Interviewer: The target is polyhydroxyalkanoic acid synthase from Alphaproteobacteria, possibly one domain of it.
Target sequence: MAETIKVDIPHKLGRPGARQRIDEGFAKLRQDMLGGMVKFEDTWTGDHLDFRARVMGQTVTGRLDILEEHVHVEVDLPMFLASIAEKLKGRLRKEGQVLLEKK
Starting binder, a nanobody: QVQLVESGGGLVQAEGSLRLSCLVSGDFASALSLGWYRQAPGKQREFVARINRDGSTFYADSVRGRFTISKDNSKKTLYLQMGSLQPEDTAVYYCRLIGDGTYWGQGTQVTVSS

Predicted structure:
């Protein structure tokens, strides 16, 4: 089994504010997907999100939890992405920080 | 096909303890994540705790330090040990498994009296 990467992203938006930013981020992600090679599914349960994507024939699953002062993200990486797990973790942290910054 | 059956709920006094169990029928060992959620009357379902395949755990802030999630692979059972219970912990508690899909149990009622 491949690796699960875990990232915590601080925020000061409150739970509803963070939820709105994450919804906007996922909506933009769906908009930017091209060619139909990526199928993305997500299901909210309160402040918890389960997501699943099929990328190039492989399934990537993950979870996101909105907490008062941070958002916790876990992504289950398939075997072929395990060698770049630290790079993906760093990228996720950086993009999440931008998404959740107060403006 | 996976099915989840929760048990162990009931009435308990404040500051008391309770242990919930979730028996899993189907492939337990390949589950990516197992967790507990709860829904109080008039509120949305909320995350409580999870334990992932690699053994890592994650807790909601409201229960961290009071609740402990664990699993027993040989019994195909997920547990939630709840301590220092307060009236605001009153809810229906649901077991969840993530594997080839997402599966939910039917829930077990926990009521904490003051």
């Amino acid at each position: 089994m491949a690796e699960t990467i875990k990232v915590d992203i601080p925020h000061k938006l409150g739970r509803p504010g963070a939820r709105q930013r994450i919804d906007e981020g996922f909506a933009k992600l769906r908009q930017d997907m091209l060619g139909g090679m990526v199928k993305f599914e997500d299901t909210w349960t309160g402040d918890h999100l389960d997501f699943r994507a099929r990328v190039m024939g492989q399934t990537v699953t993950g979870r996101l939890d909105i907490l008062e002062e941070h958002v916790h993200v876990e992504v289950d990486l398939p075997m072929f992405l395990a060698s770049i797990a630290e790079k993906l973790k760093g990228r996720l942290r950086k993009e999440g920080q931008v998404l959740l910054e107060k403006k | 096909q996976v099915q989840l059956v929760e048990s162990g709920g009931g009435l308990v006094q404040a500051e008391g303890s309770l242990r919930l169990s979730c028996l899993v029928s189907g492939d337990f060992a390949s589950a990516l994540s197992l967790g507990w959620y709860r829904q109080a009357p008039g509120k949305q379902r909320e995350f409580v705790a999870r334990i992932n395949r690699d053994g890592s755990t994650f807790y909601a802030d409201s229960v961290r330090g009071r609740f402990t999630i664990s699993k027993d692979n040989s019994k195909k059972t997920l547990y939630l040990q709840m301590g220092s219970l307060q009236p605001e912990d009153t809810a229906v508690y649901y077991c969840r498994l993530i594997g080839d899909g997402t599966y939910w149990g039917q829930g077990t009622q926990v009521t904490v009296s003051s």
Every structure and binding effect we discuss is computed, not measured in a laboratory. The first candidate is Arg53Ala/Arg96Ser/Thr102Val. Indicate whether it raises, lowers or preserves binding to the target.

Designer: Residue numbers simply count along each chain. In the binder, Arg53 in CDR2 makes slight contact with target Met1. Arg96 in CDR3 hydrogen-bonds target His48 and forms a salt bridge with target Asp50, and Thr102, also CDR3, grazes target Arg52. The prediction is that binding is preserved, so the running best stays as it is. Ala53 and Ser96 hold no lasting contact, and Val102 still grazes Arg52. The contacts don't explain why losing the Arg96 salt bridge costs so little.

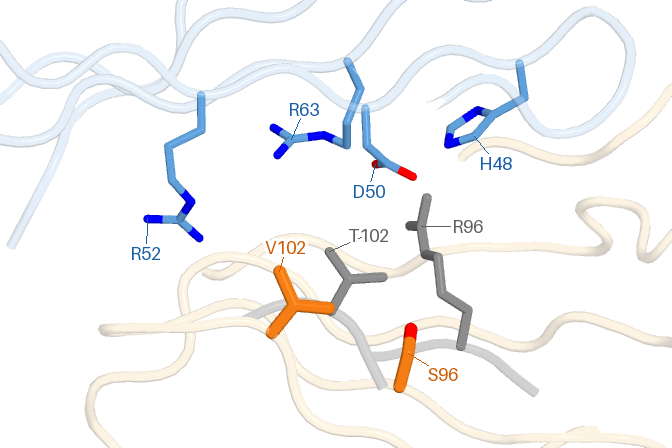
Arg96Ser and Thr102Val, with the old side chains in gray, the new ones in orange and target residues His48, Asp50, Arg52 and Arg63 in blue. Dashes in these pictures mark polar contacts in a single prediction; a bond that most other predictions lack is treated as absent in the text.

Interviewer: Next, Arg50Lys/Asp100Gly. Does binding survive these mutations intact?

Designer: Arg50 sits in CDR2 and does a lot: it forms salt bridges with target Asp65 and Glu74 and lies against target Arg63, despite the like charge. Asp100 in CDR3 only brushes target Arg52. As for survival, no: binding is predicted to weaken severely, and the running best is unchanged. The model doesn't settle on a trustworthy pose, so new contacts can't be read. Lysine keeps the positive charge, but its smaller charged group may serve two acids less well than arginine's.

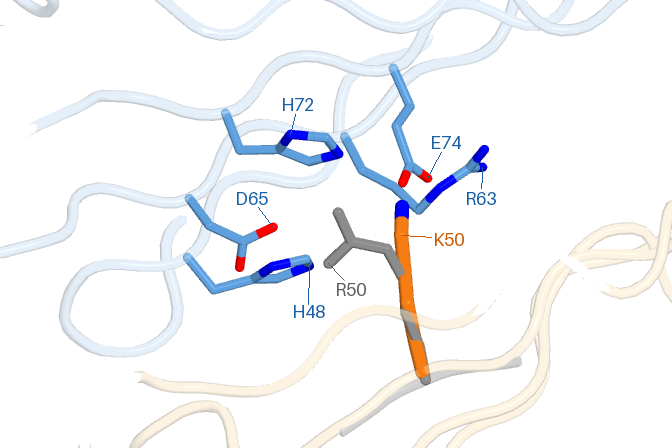
Arg50Lys laid onto the earlier design's pose, with target residues His48, Arg63, Asp65, His72 and Glu74.

Interviewer: Then Arg50Lys/Arg53Tyr. Would swapping the running best for this variant improve our hit against the target?

Designer: Arg50 has the same role as before, bridging Asp65 and Glu74, while Arg53 touches Met1 only lightly. The swap is a predicted setback, and a large one, so neither mutation is carried forward. Again the modelled placement is too uncertain to give contacts. The same concern about lysine at 50 applies, though Tyr53 came with it and the pair can't be separated.

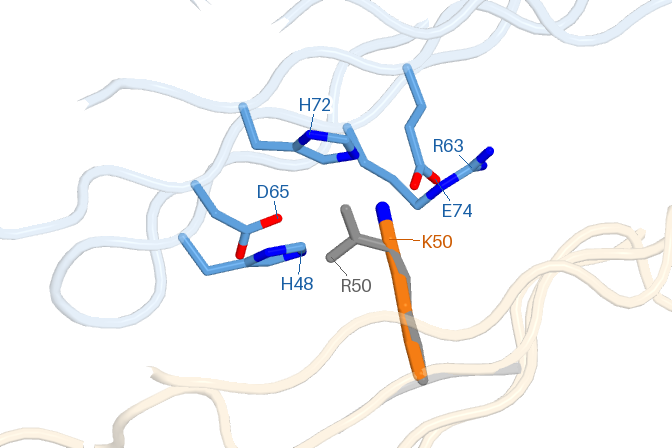
Arg50Lys laid onto the earlier design's pose, with target residues His48, Arg63, Asp65, His72 and Glu74.

Interviewer: Asp54Ser/Phe58Tyr/Gly101Ser. Can you tell me whether it improves or worsens binding to the target?

Designer: Two of these are in CDR2. Asp54 forms a salt bridge with target Lys6, and Phe58 packs against target Asp65, Leu67 and His72. Gly101, in CDR3, barely reaches Arg52. The candidate is predicted to worsen binding greatly, and the running best stands. No dependable interface emerges from the model. Serine has no charge to offer Lys6, which is one plausible cost, but any of the three mutations could be responsible.

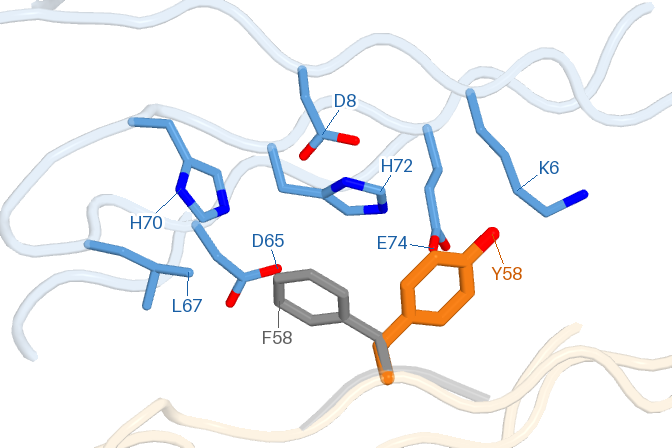
Phe58Tyr laid onto the earlier design's pose, with target residues Lys6, Asp8, Asp65, Leu67, His70, His72 and Glu74.

Interviewer: Now CDR3 alone: Arg96Lys/Asp100Thr. I would be grateful to learn whether this variant is expected to keep, gain or lose binding.

Designer: Arg96 hydrogen-bonds His48 and pairs with Asp50; Asp100 just grazes Arg52. The variant is expected to gain binding, and both mutations enter the running best. Lys96 keeps the salt bridge with Asp50 but drops the hydrogen bond to His48, and Thr100 still only grazes Arg52. Nothing in those contacts accounts for the gain, and the two mutations were not tried apart.

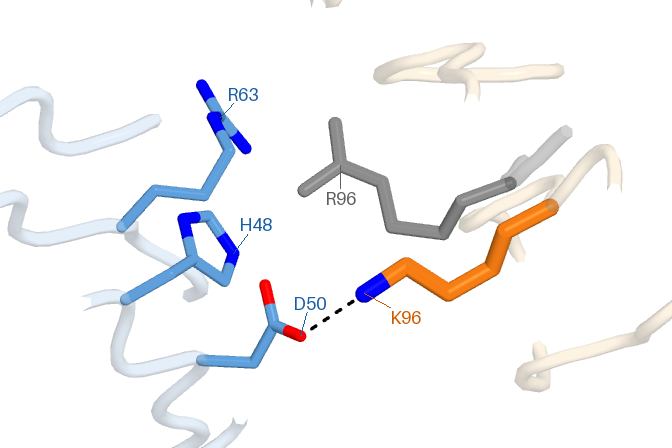
Arg96Lys, with target residues His48, Asp50 and Arg63.

Interviewer: From there, Ser56Tyr/Thr100Tyr. Should it be considered a gain-of-binding variant?

Designer: Ser56, in CDR2, rests against target Lys6, and Thr100 has its light touch on Arg52. No, this one is predicted to lose binding, by a wide margin, and it is set aside. The model offers no pose firm enough to interpret. Two small side chains become large aromatic ones, so crowding is a reasonable suspicion.

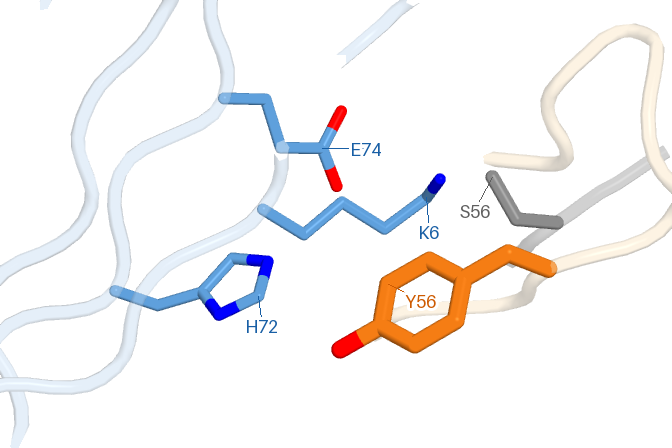
Ser56Tyr, with target residues Lys6, His72 and Glu74.

Interviewer: Asp54Gln/Phe58Arg. Does it raise, lower or preserve binding?

Designer: These are the Lys6 salt bridge at Asp54 and the aromatic packing of Phe58 on Asp65, Leu67 and His72. The candidate is predicted to lower binding drastically, so the running best holds. Its contacts can't be read with any confidence. Glutamine is polar but uncharged, so the pairing with Lys6 would be lost, and arginine puts a charge where a nonpolar ring had packed.

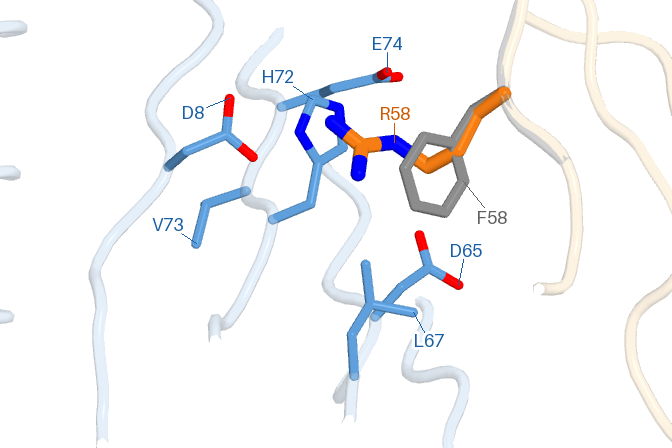
Phe58Arg laid onto the earlier design's pose, with target residues Asp8, Asp65, Leu67, His72, Val73 and Glu74.

Interviewer: Asn52Arg/Phe58Tyr. Does binding survive this one?

Designer: Asn52 in CDR2 hydrogen-bonds target Glu74, and Phe58 packs as just described. Binding does not survive intact; a severe weakening is predicted, and nothing is carried over. The modelled pose is unreliable. An arginine near Glu74 sounds attractive on charge alone, so the contacts leave the result unexplained; the extra bulk at 52 may be a problem.

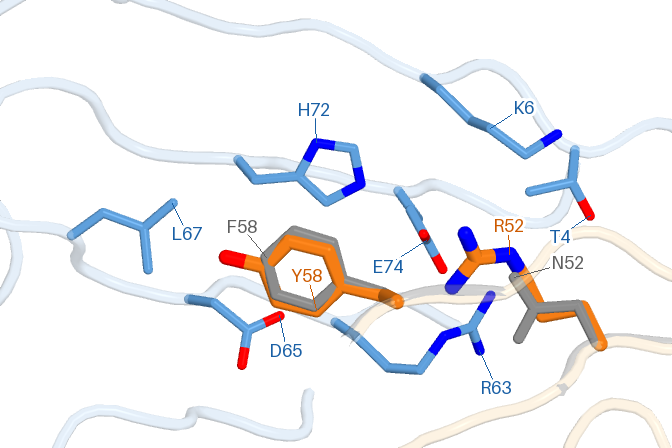
Asn52Arg and Phe58Tyr laid onto the earlier design's pose, with target residues Thr4, Lys6, Arg63, Asp65, Leu67, His72 and Glu74.

Interviewer: A gentler pair: Asn52Gln/Thr102Ser. Would swapping it in improve our hit?

Designer: Asn52 has its hydrogen bond to Glu74, and Thr102 skims Arg52. The swap would be a major setback by prediction, so the running best remains. The interface can't be modelled with confidence. Glutamine carries the same amide on a longer side chain, which may no longer place it well for Glu74.

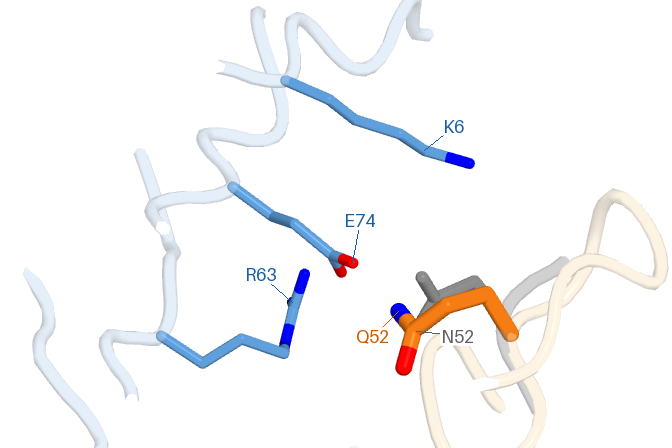
Asn52Gln, with target residues Lys6, Arg63 and Glu74.

Interviewer: Arg53Tyr/Gly99Leu. Does it improve or worsen binding to the target?

Designer: In the running best, Arg53 has no lasting contact with the target. Gly99, in CDR3, hydrogen-bonds target Arg52 through its backbone. The candidate is predicted to worsen binding heavily, and it isn't adopted. The model fails to commit to one arrangement. Leucine adds a bulky side chain where glycine has none, which could disturb that backbone contact.

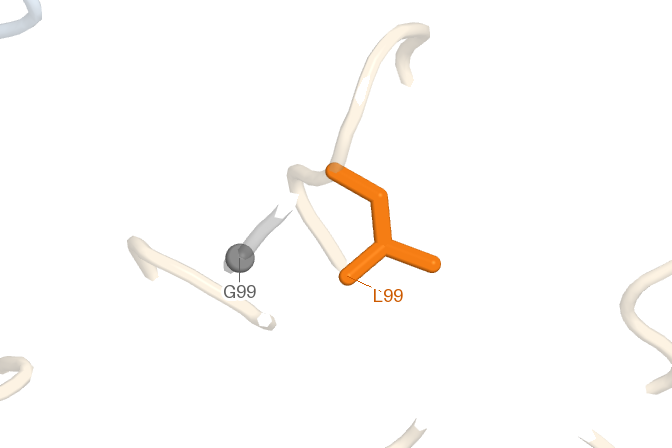
Gly99Leu, with no target residue close enough to be drawn.

Interviewer: Asp54Trp/Thr102Ser. Is this variant expected to keep, gain or lose binding?

Designer: Asp54 holds Lys6 by a salt bridge, and Thr102 has its slight contact with Arg52. The variant is likely to lose binding, and the predicted loss is large; the running best is untouched. There is no well-defined pose to examine. Tryptophan brings size and aromaticity but no negative charge for Lys6.

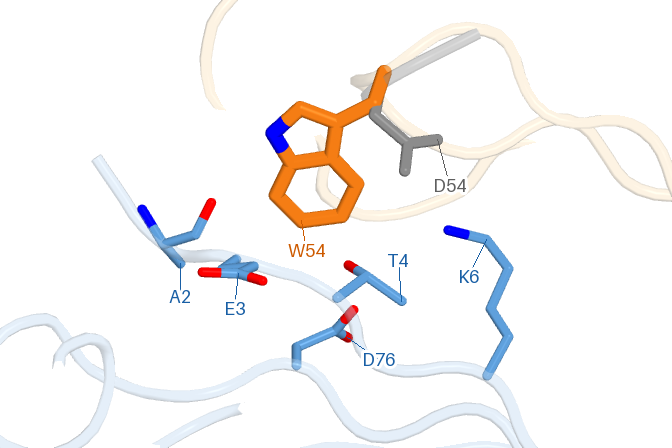
Asp54Trp laid onto the earlier design's pose, with target residues Ala2, Glu3, Thr4, Lys6 and Asp76.

Interviewer: Arg50Tyr/Phe58Lys/Gly99Asp. Should it be considered a gain-of-binding variant?

Designer: All three residues are already at work: Arg50 bridges Asp65 and Glu74, Phe58 packs on Asp65, Leu67 and His72, and the Gly99 backbone bonds Arg52. No, binding is predicted to fall very sharply, and the running best is kept. No contact can be assigned reliably. Tyrosine cannot supply the positive charge that the two acids were paired with, although three mutations at once leave the blame shared.

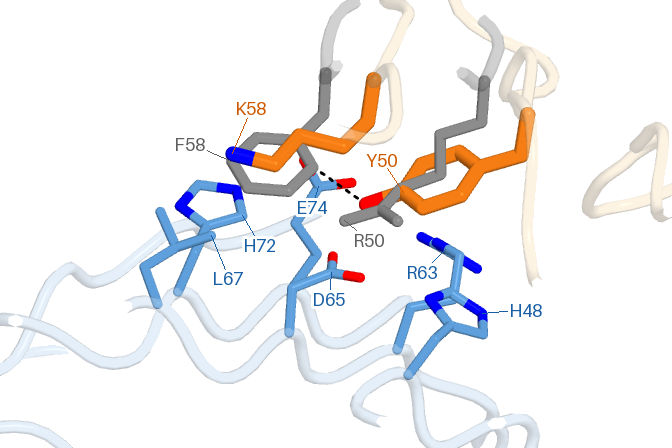
Arg50Tyr and Phe58Lys, with target residues His48, Arg63, Asp65, Leu67, His72 and Glu74.

Interviewer: Leu32Thr/Asn52Gly/Arg53Trp. Raise, lower or preserve?

Designer: Leu32, in CDR1, packs on target Thr61. Asn52 hydrogen-bonds Glu74, and Arg53 has no steady partner. The candidate is predicted to raise binding, and all three mutations join the running best. Trp53 now packs on Met1, Ala2 and Glu3 and hydrogen-bonds Thr4. Thr32 packs on Met1 and Asp76 and hydrogen-bonds Thr61. Gly52 gives up the Glu74 bond, while Tyr37 gains a hydrogen bond to Asp50 and Arg50 gains contact with His48. The broad aromatic surface of Trp53 is a likely contributor, but the three were not tested apart.

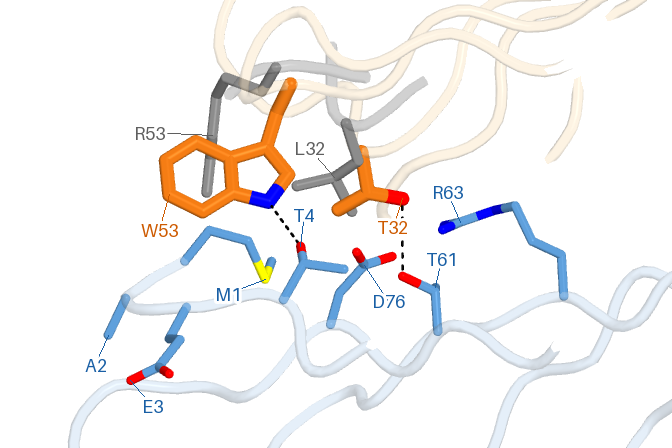
Leu32Thr and Arg53Trp, with target residues Met1, Ala2, Glu3, Thr4, Thr61, Arg63 and Asp76.

Interviewer: On that background, Ser56Asn/Thr102Ile. Does binding come through intact?

Designer: Ser56 now hydrogen-bonds Lys6, and Thr102 hydrogen-bonds Arg52. It does not come through intact: binding is predicted to weaken, plainly though not drastically, and the running best stays. Asn56 packs on Lys6 and bonds Glu74 instead. Ile102 merely grazes Arg52, while the backbone of Thr100 picks up a hydrogen bond to it. Isoleucine's side chain cannot hydrogen-bond, which may be part of the cost.

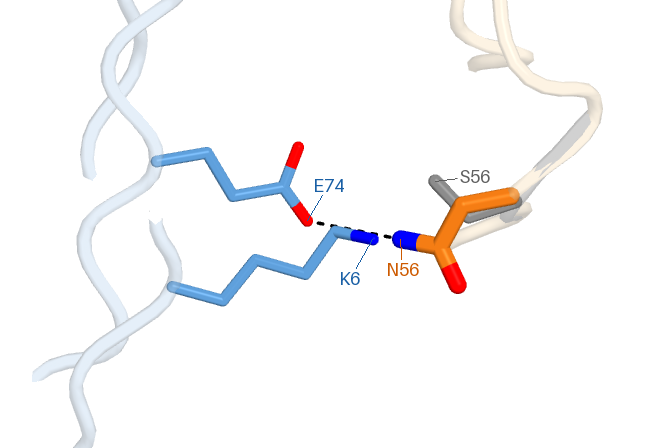
Ser56Asn, with target residues Lys6 and Glu74.

Interviewer: Thr32Ser/Gly99Glu/Gly101Ser. Would making this swap improve our hit?

Designer: Thr32 packs on Met1 and Asp76 and bonds Thr61; Gly99 and Gly101 both hydrogen-bond Arg52 through their backbones. The swap is a severe setback by prediction, and none of it is kept. The model gives no placement worth reading. Replacing two glycines with larger residues may upset the loop that meets Arg52, but Thr32Ser can't be cleared either.

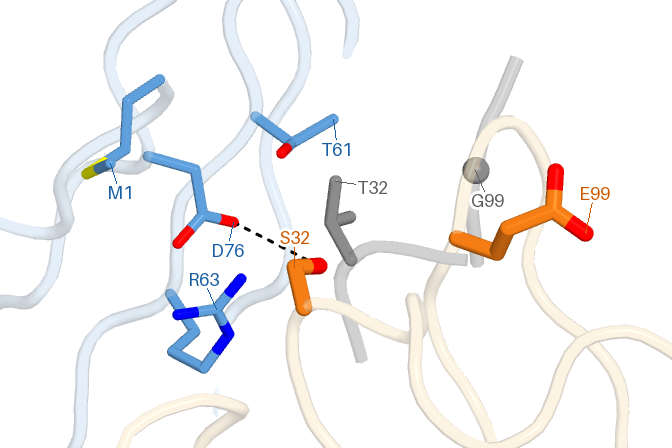
Thr32Ser and Gly99Glu, with target residues Met1, Thr61, Arg63 and Asp76.

Interviewer: Leu34Met/Thr102Ser. Better or worse for binding?

Designer: Leu34, in CDR1, has no steady contact with the target, and Thr102 hydrogen-bonds Arg52. Neither; the pair is predicted to be neutral, so the running best is retained. Met34 makes no steady contact either. Ser102 slips to a light touch on Arg52, but the Thr100 backbone gains a hydrogen bond to the same residue, which may offset the loss.

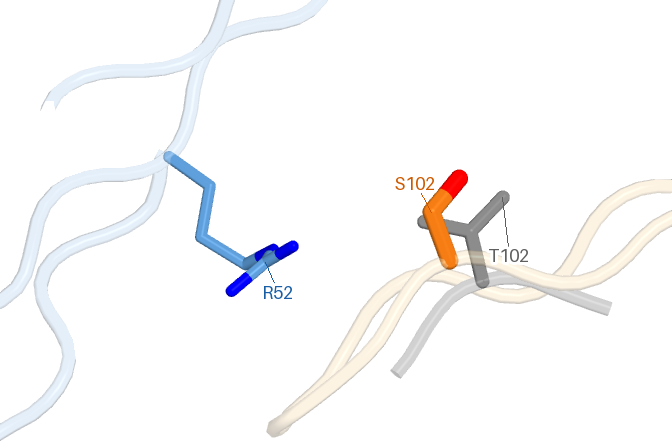
Thr102Ser, with target residue Arg52.

Interviewer: Leu34Met/Trp53Lys. Is it expected to keep, gain or lose binding?

Designer: Leu34 is idle at the interface, while Trp53 packs on Met1, Ala2 and Glu3 and bonds Thr4. The variant is likely to lose binding, a clear predicted drop, and it is not adopted. Lys53 holds no steady contact, and Thr32 loses its packing on Met1. Because Leu34Met also appears in the neutral pair, losing the aromatic ring at 53 is the likelier cause.

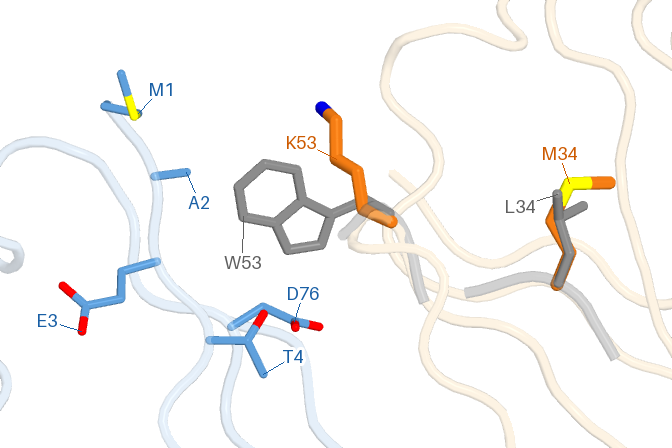
Leu34Met and Trp53Lys, with target residues Met1, Ala2, Glu3, Thr4 and Asp76.

Interviewer: Gly52Ser/Gly99Thr. Is this a gain-of-binding variant?

Designer: Gly52 touches nothing steadily, and Gly99 has its backbone hydrogen bond to Arg52. No, it is predicted to lose a great deal of binding, and the running best stands. Ser52 grazes Arg63 and Glu74, and Thr99 grazes Arg52 and Thr61. Arg50 loses its contacts with His48, and Ile98 its packing on Asp50. A side chain at 99 may shift the loop, though Ser52 could contribute.

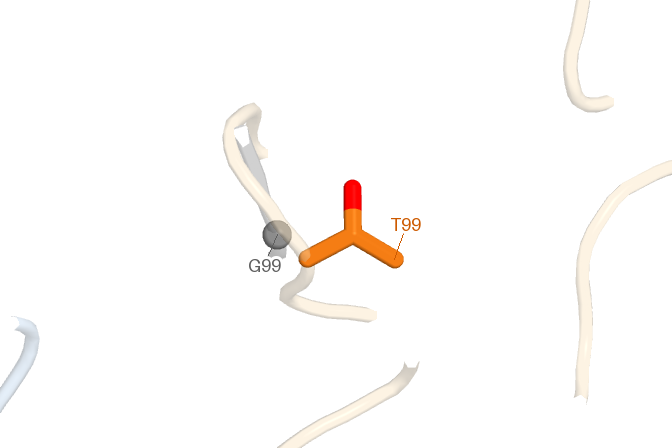
Gly99Thr, with no target residue close enough to be drawn.

Interviewer: Ser33Val/Thr102Ser. Indicate whether it raises, lowers or preserves binding.

Designer: Ser33, in CDR1, lightly touches Arg63, and Thr102 hydrogen-bonds Arg52. The pair is predicted to raise binding, and both mutations are taken up. Val33 now packs on Arg63, while Ser102 just grazes Arg52 and Arg50 loses its contacts with His48. Valine's larger nonpolar side chain may help by covering more of Arg63. Thr102Ser was also part of a neutral pair, so it looks less likely to drive the gain, but that isn't proof.

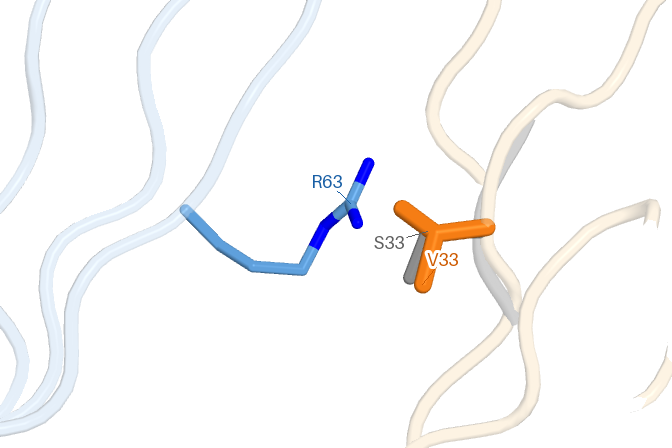
Ser33Val, with target residue Arg63.

Interviewer: So where does the running best end up?

Designer: This last candidate is the overall best. It is predicted to bind far better than the starting design, with a confidently modelled interface.
Final sequence: QVQLVESGGGLVQAEGSLRLSCLVSGDFASATVLGWYRQAPGKQREFVARIGWDGSTFYADSVRGRFTISKDNSKKTLYLQMGSLQPEDTAVYYCKLIGTGSYWGQGTQVTVSS

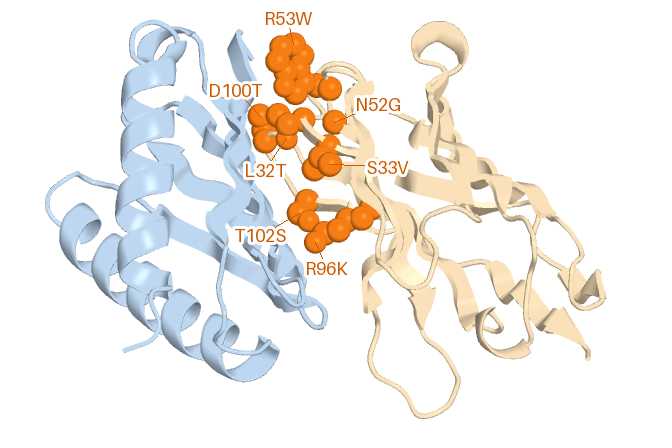
The whole final complex, with the target in pale blue, the binder in pale orange and the side chains that differ from the start as orange spheres.

Interviewer: What does this target want from a binder, then?

Designer: The predictions favor matching its charges first. Arg50 faces Asp65 and Glu74, and every candidate that replaced it, with lysine or tyrosine, fell far behind. Asp54 answers Lys6, and serine, glutamine and tryptophan all came with large losses. At 96, a positive charge facing Asp50 suits the best design, though a serine there was tolerated in one combination.

Next comes packing. Phe58 lies against Asp65 and His72, and tyrosine, arginine and lysine all appeared in failing candidates, so a plain nonpolar ring looks safest. At 53, tryptophan covers the strand start at Met1, Ala2 and Glu3; lysine gave that up, and tyrosine appeared only in candidates that failed. Val33 against Arg63 and Thr32 beside Met1, Thr61 and Asp76 both belong to improved designs.

Then leave small residues small. Leucine, aspartate, glutamate and threonine at Gly99 all came with large losses, and so did serine at Gly101. Ser56 is best left alone near Lys6, since tyrosine and asparagine both accompanied losses. Position 52 accepts glycine in the improved design, while arginine, glutamine and serine sat in poor ones. Position 102 seems more forgiving, with serine in both good and bad company.

Most of these mutations traveled with others, so each lesson is a leaning, not a proof. The Arg50, Asp54, Phe58 and Gly99 lessons are the firmest, because losses recur there with different replacements and different partners.